# Side-chain swaps in a minibinder against a NifX family protein

The site considered here, on a putative Fe-Mo cluster-binding NifX family protein from Rhizomicrobium, posed a mixed chemical problem. Greasy side chains lay beside polar loop residues and exposed backbone, so a binder had to cover nonpolar surface without stranding groups that would otherwise hydrogen-bond to water. All structures and outcomes below are a structural model's predictions, plausible but untested by experiment.

Target sequence: MKFAVASEDFQSISGHAGHAARFLVYEAEAGEHPVEIARIDLNEEQTVHNFKGGAHPLDGVQVLIAGSAGGCFVEKMKERGITTVVAPNMAPATAVAAYMLGILAPLTEAGACSCSHEH

Starting binder, 72 residues: QSKKEKKKKLMKDVLRDLEEEFERNVRAASGSSSSSSSSSDLLRRYSRDARQIYMLIIRLKNRYRKALAEEQ

Co-folded model of the target and the binder:
Amino acid sequence: MKFAVASEDFQSISGHAGHAARFLVYEAEAGEHPVEIARIDLNEEQTVHNFKGGAHPLDGVQVLIAGSAGGCFVEKMKERGITTVVAPNMAPATAVAAYMLGILAPLTEAGACSCSHEH
Amino acid sequence: QSKKEKKKKLMKDVLRDLEEEFERNVRAASGSSSSSSSSSDLLRRYSRDARQIYMLIIRLKNRYRKALAEEQ
Repeated sequence: MKFAVASEDFQSISGHAGHAARFLVYEAEAGEHPVEIARIDLNEEQTVHNFKGGAHPLDGVQVLIAGSAGGCFVEKMKERGITTVVAPNMAPATAVAAYMLGILAPLTEAGACSCSHEH
Repeated sequence: QSKKEKKKKLMKDVLRDLEEEFERNVRAASGSSSSSSSSSDLLRRYSRDARQIYMLIIRLKNRYRKALAEEQ
């Protein structure tokens, strides 16, 4: 399972996921420590906020972790099949491991993106 | 069996990491304890993050205790 972690300095988790340009990419297996396998550096037009469509550098991951993310960002990620997770100030690898251990819940489980609209 | 042992080792390692992160955020929240009002929003953010990390620590300890009990 592959994770993108928004990280401006490549050492800590950054907020404002829709405007983030830099991501650490981890691969994680159940019960094993996550391994950093790549880094993504987006230009201004490639940030999720500015991106106009088509294949995106983030499309290879299943989960994205950031310090904060807006509802529009979450919906854009959901359209790409990417689960959004918000984490507090902690090491990126530790956040990936916490998610794999089930103690860090995704935003969609918090009800931010309900598919039930009818009444 | 081997997968359960790897998972328990990961839980212990993550717990240690979370405890260190908790202390860093607590220290940061108290490190600027001056009377400056402009720094209070930053201190509140560190305190909020510390509280969130503390909740993760509690969740992990509970899962770890359950994992140990099931092996008996």

The binder presented two helices. The first ran from the target's Gly31–His33 loop, past its helical Leu101 and Thr94, to its Pro88–Ala91 loop. The second lay against the target's Pro88, Asn89 and Met90 and reached Gly102–Leu104. Each variant carried two swaps made on the best design so far, so neither swap could be judged entirely alone.

## Gln52 to Arg and Leu60 to Tyr

Swapping Gln52 to Arg and Leu60 to Tyr gave a variant that came out behind the starting design in the prediction. The new side chains still met the target's Pro88 and Ile103, respectively. However, the binder's Leu56 lost contact with Ile103, and its Arg59 lost a hydrogen bond to that residue's backbone. The bulkier tyrosine may have displaced its neighbours.

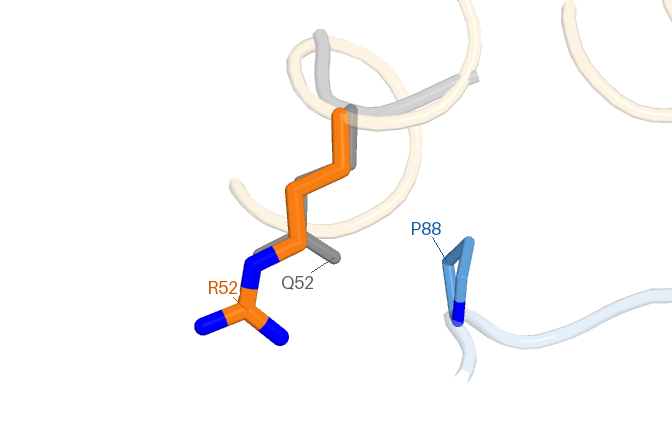
Gln52 to Arg beside the target's Pro88, with the old side chain gray, the new one orange and target residues blue. In every panel, a dashed line is a polar contact in that particular model; some don't hold up in repeat predictions, and the text doesn't count them.

## Glu21 to Arg and Leu60 to His

With Glu21 to Arg and Leu60 to His, the design came out behind in the prediction. His60 still touched the target's Ile103. Arg21 lay against the target's Asn89 and Met90 but lacked glutamate's hydrogen bond to the Ala91 backbone, plausibly because arginine cannot accept one as a carboxylate does. The binder's Leu18 also left the target's Thr94.

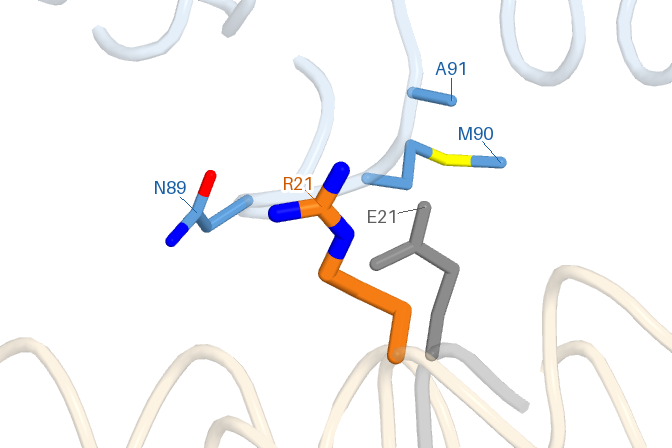
Glu21 to Arg near the target's Asn89, Met90 and Ala91.

## Val14 to Arg and Leu18 to Thr

The pair Val14 to Arg and Leu18 to Thr came out far behind in the prediction, with no reliable placement on the target. Val14 had rested against the target's Leu101, and Leu18 against its Thr94. A long, charged residue and a short, polar one were probably poor substitutes on this largely nonpolar face.

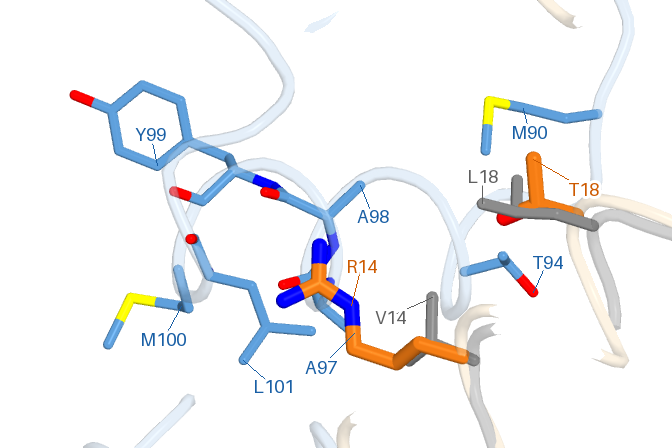
Val14 to Arg and Leu18 to Thr, overlaid on the earlier pose near the target's Thr94, Ala97 and Leu101.

## Asp13 to Val and Ile53 to Glu

Changing Asp13 to Val and Ile53 to Glu left the variant far behind in the prediction, and its position was uncertain. Valine could not reproduce the hydrogen bond from Asp13 to the target's His33. Glutamate brought charge where Ile53 had covered the target's nonpolar Pro88. Either mismatch could have been responsible.

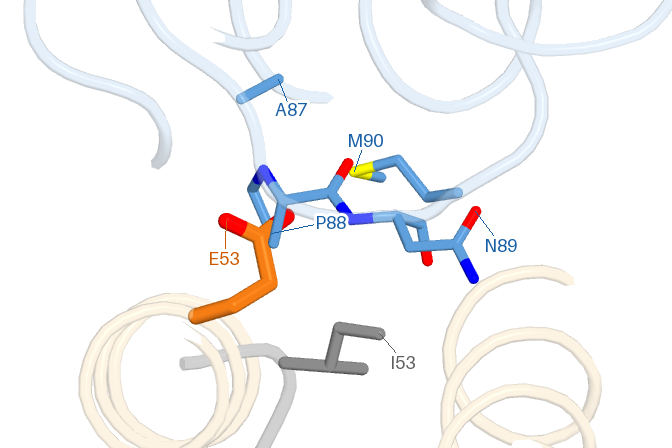
Ile53 to Glu, overlaid on the earlier pose beside the target's Pro88, Asn89 and Met90.

## Leu10 to His and Ser38 to Val

The variant with Leu10 to His and Ser38 to Val came out ahead in the prediction and became the best design so far. His10 kept leucine's partners on the target, Gly31, Glu32, His33 and Leu101; its flat, polar ring may have suited this partly polar corner. Loop position 38 made no lasting contact before or after, although an indirect effect could not be excluded.

Elsewhere, the binder's Val14 gained the target's Ala97, and its Leu18 and Ile53 reached the target's Met90. Some contacts disappeared, including a salt bridge from the binder's Lys6 to the target's Glu32. Both swaps were carried forward.

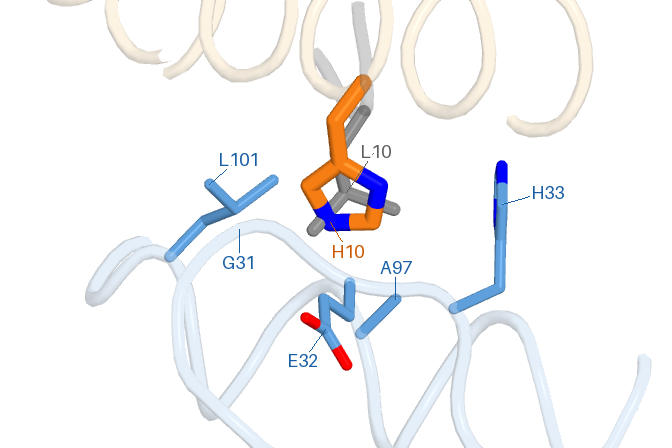
Leu10 to His among the target's Gly31, Glu32, His33 and Leu101.

## His10 to Asn and Asn25 to Leu

His10 to Asn, combined with Asn25 to Leu, came out far behind the new best design in the prediction. The smaller Asn10 retained only the target's Gly31, suggesting that polarity without sufficient bulk was inadequate there. Asn25 had hydrogen-bonded to the backbone and side chain of the target's Asn89, whereas leucine, lacking polar side-chain atoms, only grazed it.

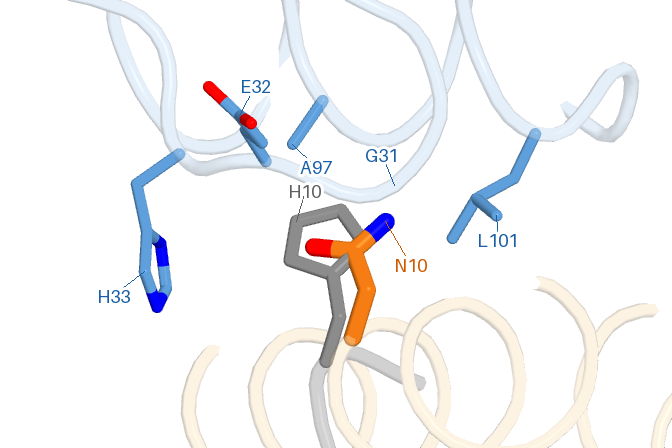
His10 to Asn near the target's Gly31, Glu32, His33 and Leu101.

## Lys6 to Gln and Arg59 to Lys

Swapping Lys6 to Gln and Arg59 to Lys left the design about level in the prediction, and neither was kept. Position 6 only brushed the target with either residue. Lys59 stayed against the target's Ile103 without arginine's backbone hydrogen bond, so that bond appeared dispensable when a long, positive side chain remained.

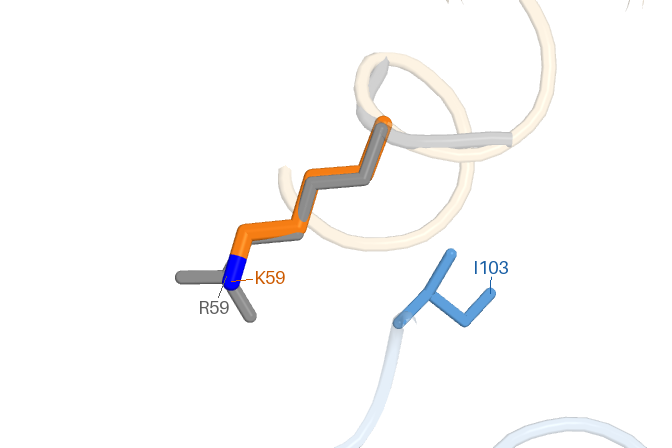
Arg59 to Lys beside the target's Ile103.

## Glu21 to Met and Leu56 to Gly

A variant bearing Glu21 to Met and Leu56 to Gly came out behind in the prediction. Met21 still met the target's Met90 but lost the hydrogen bond to its Ala91 backbone. Leu56 had covered the target's Ile103 and Leu104, and glycine left these largely bare. Glycine's flexibility may also have loosened the second helix.

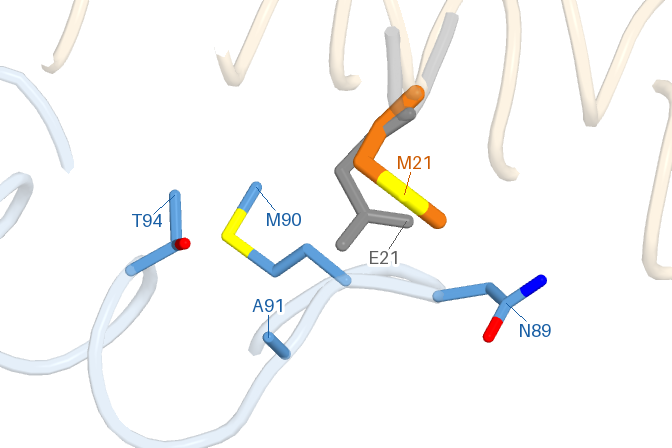
Glu21 to Met near the target's Met90, Ala91 and Thr94.

## Leu18 to Ala and Arg59 to His

Together, Leu18 to Ala and Arg59 to His came out far behind in the prediction, yielding no dependable arrangement of the complex. Alanine was probably too short to span the target's Met90 and Thr94 as leucine had. Histidine likewise lacked the reach with which arginine had engaged the target's Ile103.

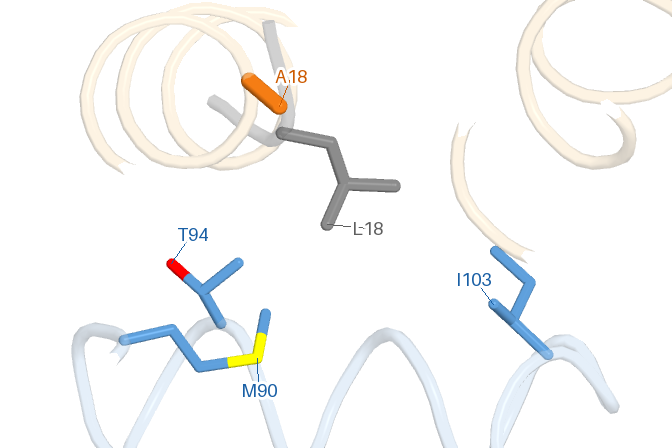
Leu18 to Ala near the target's Met90, Thr94 and Ile103.

## Asp49 to Gln and Arg59 to Gly

Asp49 to Gln with Arg59 to Gly came out behind in the prediction. Asp49 had touched the target's Pro88 and Asn89 and hydrogen-bonded to the Asn89 backbone. Glutamine, one carbon longer and perhaps out of register, kept only Pro88. Gly59 scarcely reached the target's Ile103, so both ends of the second helix's contact surface had given something up.

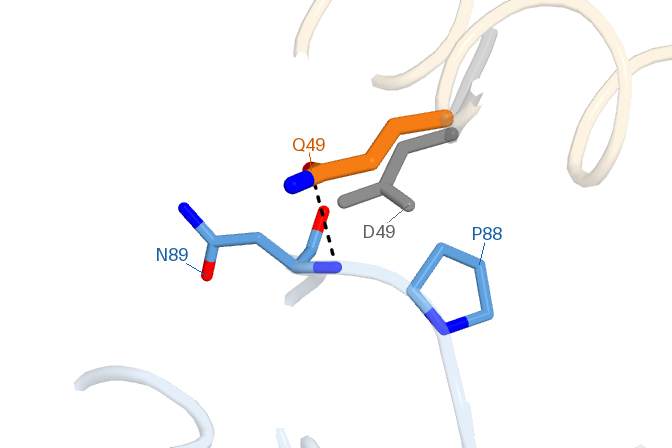
Asp49 to Gln beside the target's Pro88 and Asn89.

## Leu18 to Met and Asp49 to Arg

Replacing Leu18 with Met and Asp49 with Arg put the design far behind in the prediction. Met18 left the target's Met90 and Thr94 for its Ile103, suggesting that shape mattered as well as greasiness. Arg49 touched the target's Asn89 without the backbone hydrogen bond, and the binder's Asn25 lost its hold on Asn89 too.

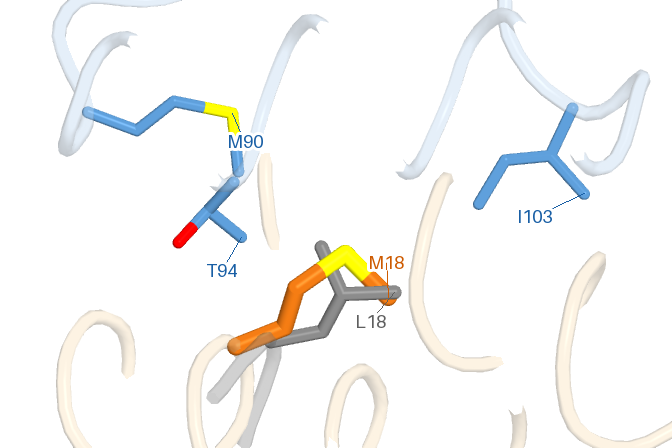
Leu18 to Met among the target's Met90, Thr94 and Ile103.

## Val14 to Met and Arg59 to Leu

The swaps Val14 to Met and Arg59 to Leu came out far behind in the prediction. Met14 added the target's Ala98 to valine's partners, Ala97 and Leu101, while Leu59 touched the target's Ile103 without a hydrogen bond. The binder's Leu18 and Ile53 lost the target's Met90, and its Leu60 lost Ile103. The larger residue at 14 may have gained contact by shifting the helices.

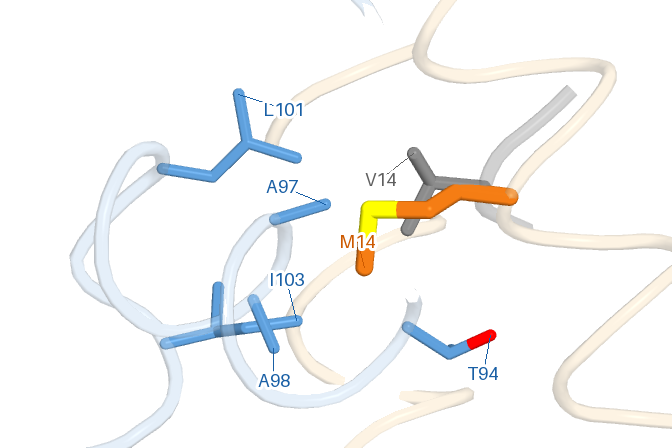
Val14 to Met near the target's Ala97, Ala98 and Leu101.

## Val14 to Ile and Ile53 to Met

With Val14 to Ile and Ile53 to Met, the variant came out far behind in the prediction. Ile14 still met the target's Ala97 and Leu101, and Met53 its Pro88 and Met90. The binder's Leu18 and Asn25 lost some contact with the target's Met90 and Asn89, respectively. A tight steric fit was one possibility, but the contacts did not explain so large a decline.

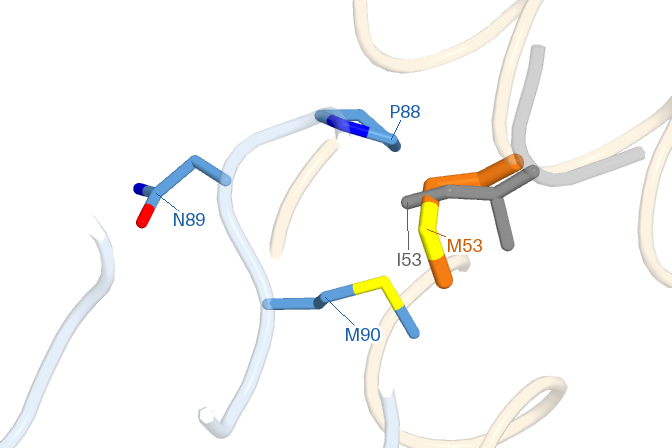
Ile53 to Met beside the target's Pro88, Asn89 and Met90.

## Asp13 to Glu and Ala29 to His

Asp13 to Glu, paired with Ala29 to His, came out behind in the prediction. Position 29 had no persistent target contact in either form. Glu13 preserved the negative charge but lost both the hydrogen bond and the packing with the target's His33, which suggested that aspartate's shorter reach placed the carboxylate better.

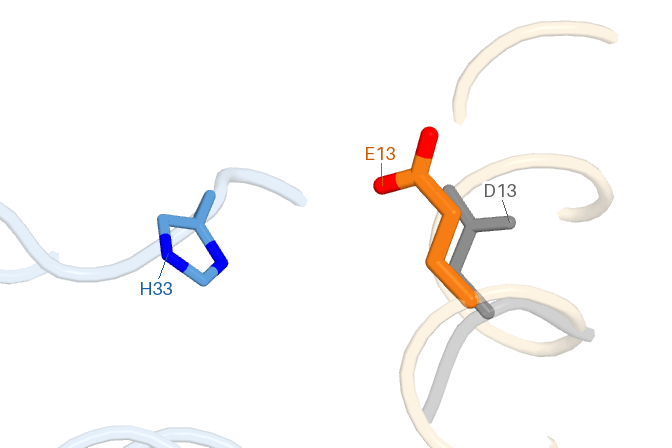
Asp13 to Glu near the target's His33.

## Leu18 to Ala and Leu56 to Ile

Combining Leu18 to Ala with Leu56 to Ile gave a design that came out far behind in the prediction and could not be placed with confidence. Alanine again removed the bulk that had faced the target's Met90 and Thr94. Isoleucine branches nearer the backbone than leucine and may have fitted the target's Ile103 and Leu104 differently, though its share of the loss was unknown.

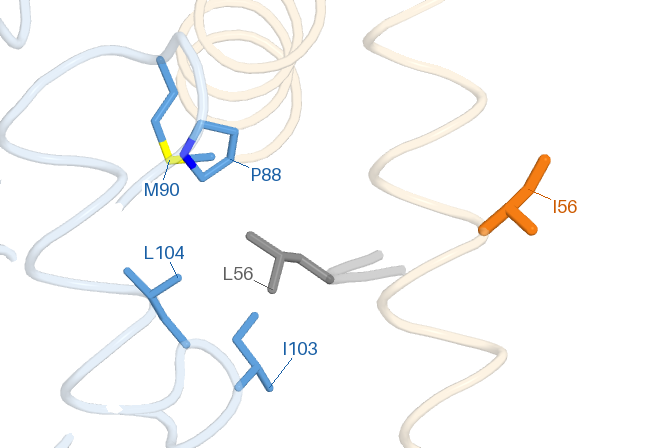
Leu56 to Ile, overlaid on the earlier pose near the target's Met90, Ile103 and Leu104.

## Asp17 to Met and Asp49 to Asn

Asp17 to Met and Asp49 to Asn finished roughly level in the prediction and were not retained. Asp17 had skimmed the target's Thr94, whereas Met17 leaned on its His33. Asn49 preserved aspartate's contacts with the target's Pro88 and Asn89, including the backbone bond, so size and hydrogen bonding seemed more important there than charge. The binder's Asn25 lost Asn89 without an evident net cost.

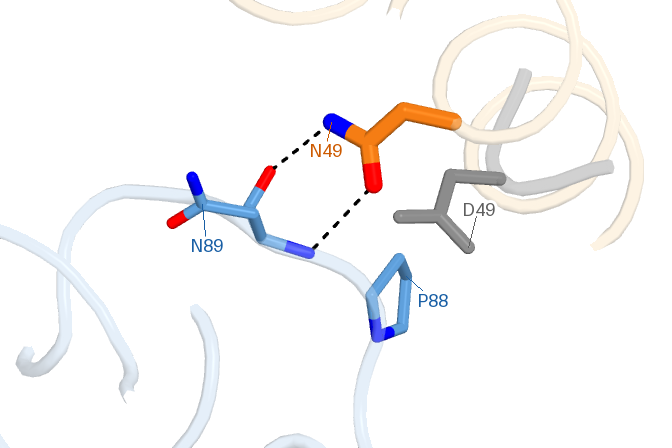
Asp49 to Asn beside the target's Pro88 and Asn89.

## Ser37 to Glu and Arg63 to Leu

Swapping Ser37 to Glu and Arg63 to Leu made little difference in the prediction, so the best design so far stood. Loop position 37 formed no stable contact either way. Arg63 had hydrogen-bonded to the backbone of the target's Leu101 and Gly102, while Leu63 only skirted Leu101 and Ile103. Those peripheral bonds may have been worth little, or been offset as the binder's Leu60 gained the target's Leu101.

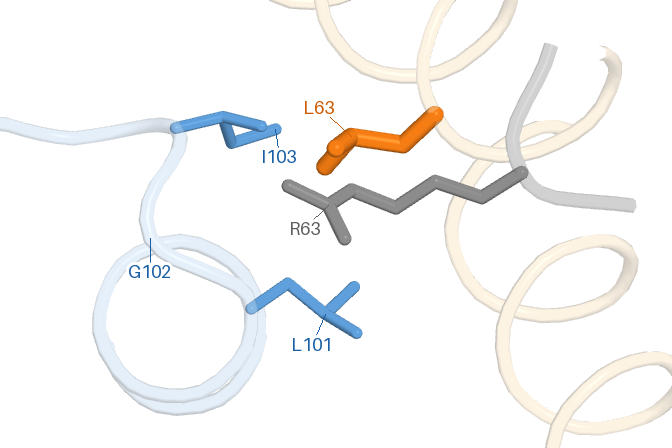
Arg63 to Leu near the target's Leu101, Gly102 and Ile103.

## Glu21 to Tyr and Leu60 to Phe

The variant carrying Glu21 to Tyr and Leu60 to Phe came out far behind in the prediction, with no trustworthy pose. Tyrosine replaced the carboxylate that had bonded to the target's Ala91 backbone, and phenylalanine replaced the leucine against its Ile103. Either ring may have been too bulky; the earlier variants with rings at position 60 had also fallen behind.

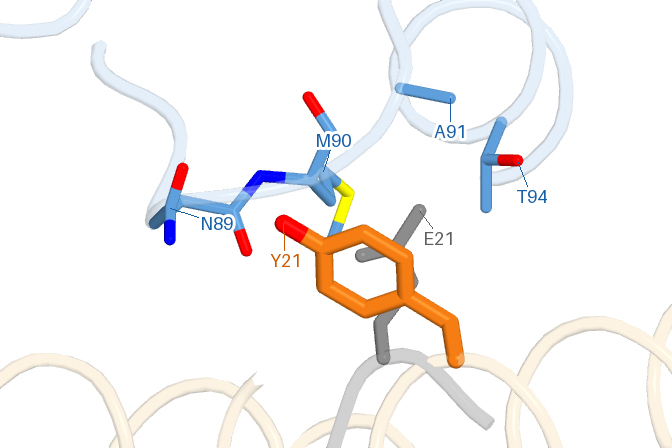
Glu21 to Tyr, overlaid on the earlier pose near the target's Met90, Ala91 and Thr94.

## Glu21 to Asp and Arg63 to Leu

Glu21 to Asp, together with Arg63 to Leu, came out ahead in the prediction, and both swaps were kept. Asp21 preserved the contact with the target's Met90 and the bond to its Ala91 backbone, while Leu63 again gave up arginine's hydrogen bonds. The binder's Asp17 settled against the target's Thr94, and its Leu56 took over Met90 from Leu18 and Ile53.

Since Leu63 had appeared in a level variant, Asp21 was the likelier source of the gain, although it was never tried alone. A shorter, less flexible side chain may have made the same bond at a lower cost in mobility.

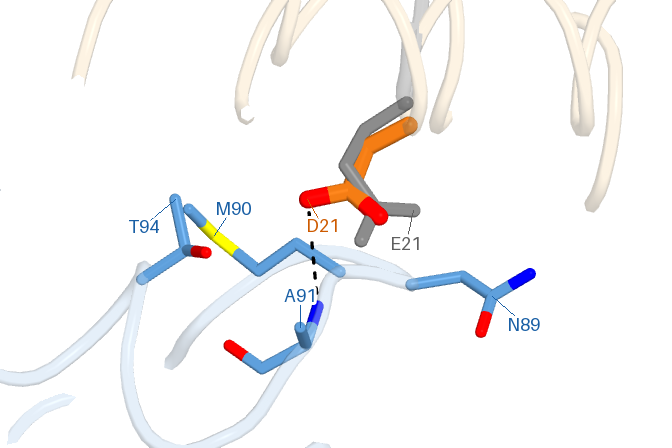
Glu21 to Asp near the target's Met90, Ala91 and Thr94.

## The resulting design

The best design overall carried Leu10 to His, Glu21 to Asp, Ser38 to Val and Arg63 to Leu. It came out far ahead of the starting binder in the prediction, with a confidently modelled interface.

Final sequence: QSKKEKKKKHMKDVLRDLEEDFERNVRAASGSSSSSSVSSDLLRRYSRDARQIYMLIIRLKNLYRKALAEEQ

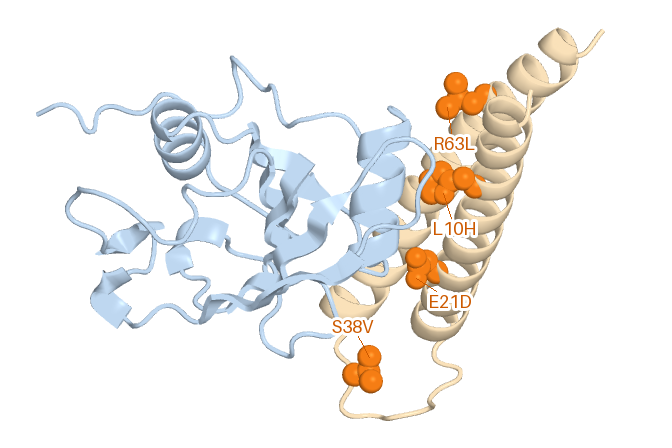
The final complex, with the target pale blue, the binder pale orange and side chains that differ from the start as orange spheres.

## What the target asked of a binder

Within the limits of paired swaps, the predictions favored a closely fitted aliphatic centre. The binder's Val14 met the target's Ala97 and Leu101, Leu18 met Thr94, Ile53 met Pro88, and Leu56 met Met90, Ile103 and Leu104. Every variant altering one of these binder positions fell behind, even with similar nonpolar replacements.

Around that centre, the predictions favored short polar residues on the binder: Asp21 for the target's Ala91 backbone, and Asn25 and either Asp or Asn at 49 for its Asn89. Facing the target's His33 loop, histidine was preferred at binder position 10 and aspartate at 13, although the Asp13 contact was not evident in the final model. Binder position 59 appeared to need a long, positive side chain, Arg or Lys, along the target's Ile103, while positions 6, 17 and 63 tolerated change.

The predictions argued against charge or altered bulk in the centre, rings at binder position 60, longer side chains at 13 and 49, and loss of the carboxylate at 21.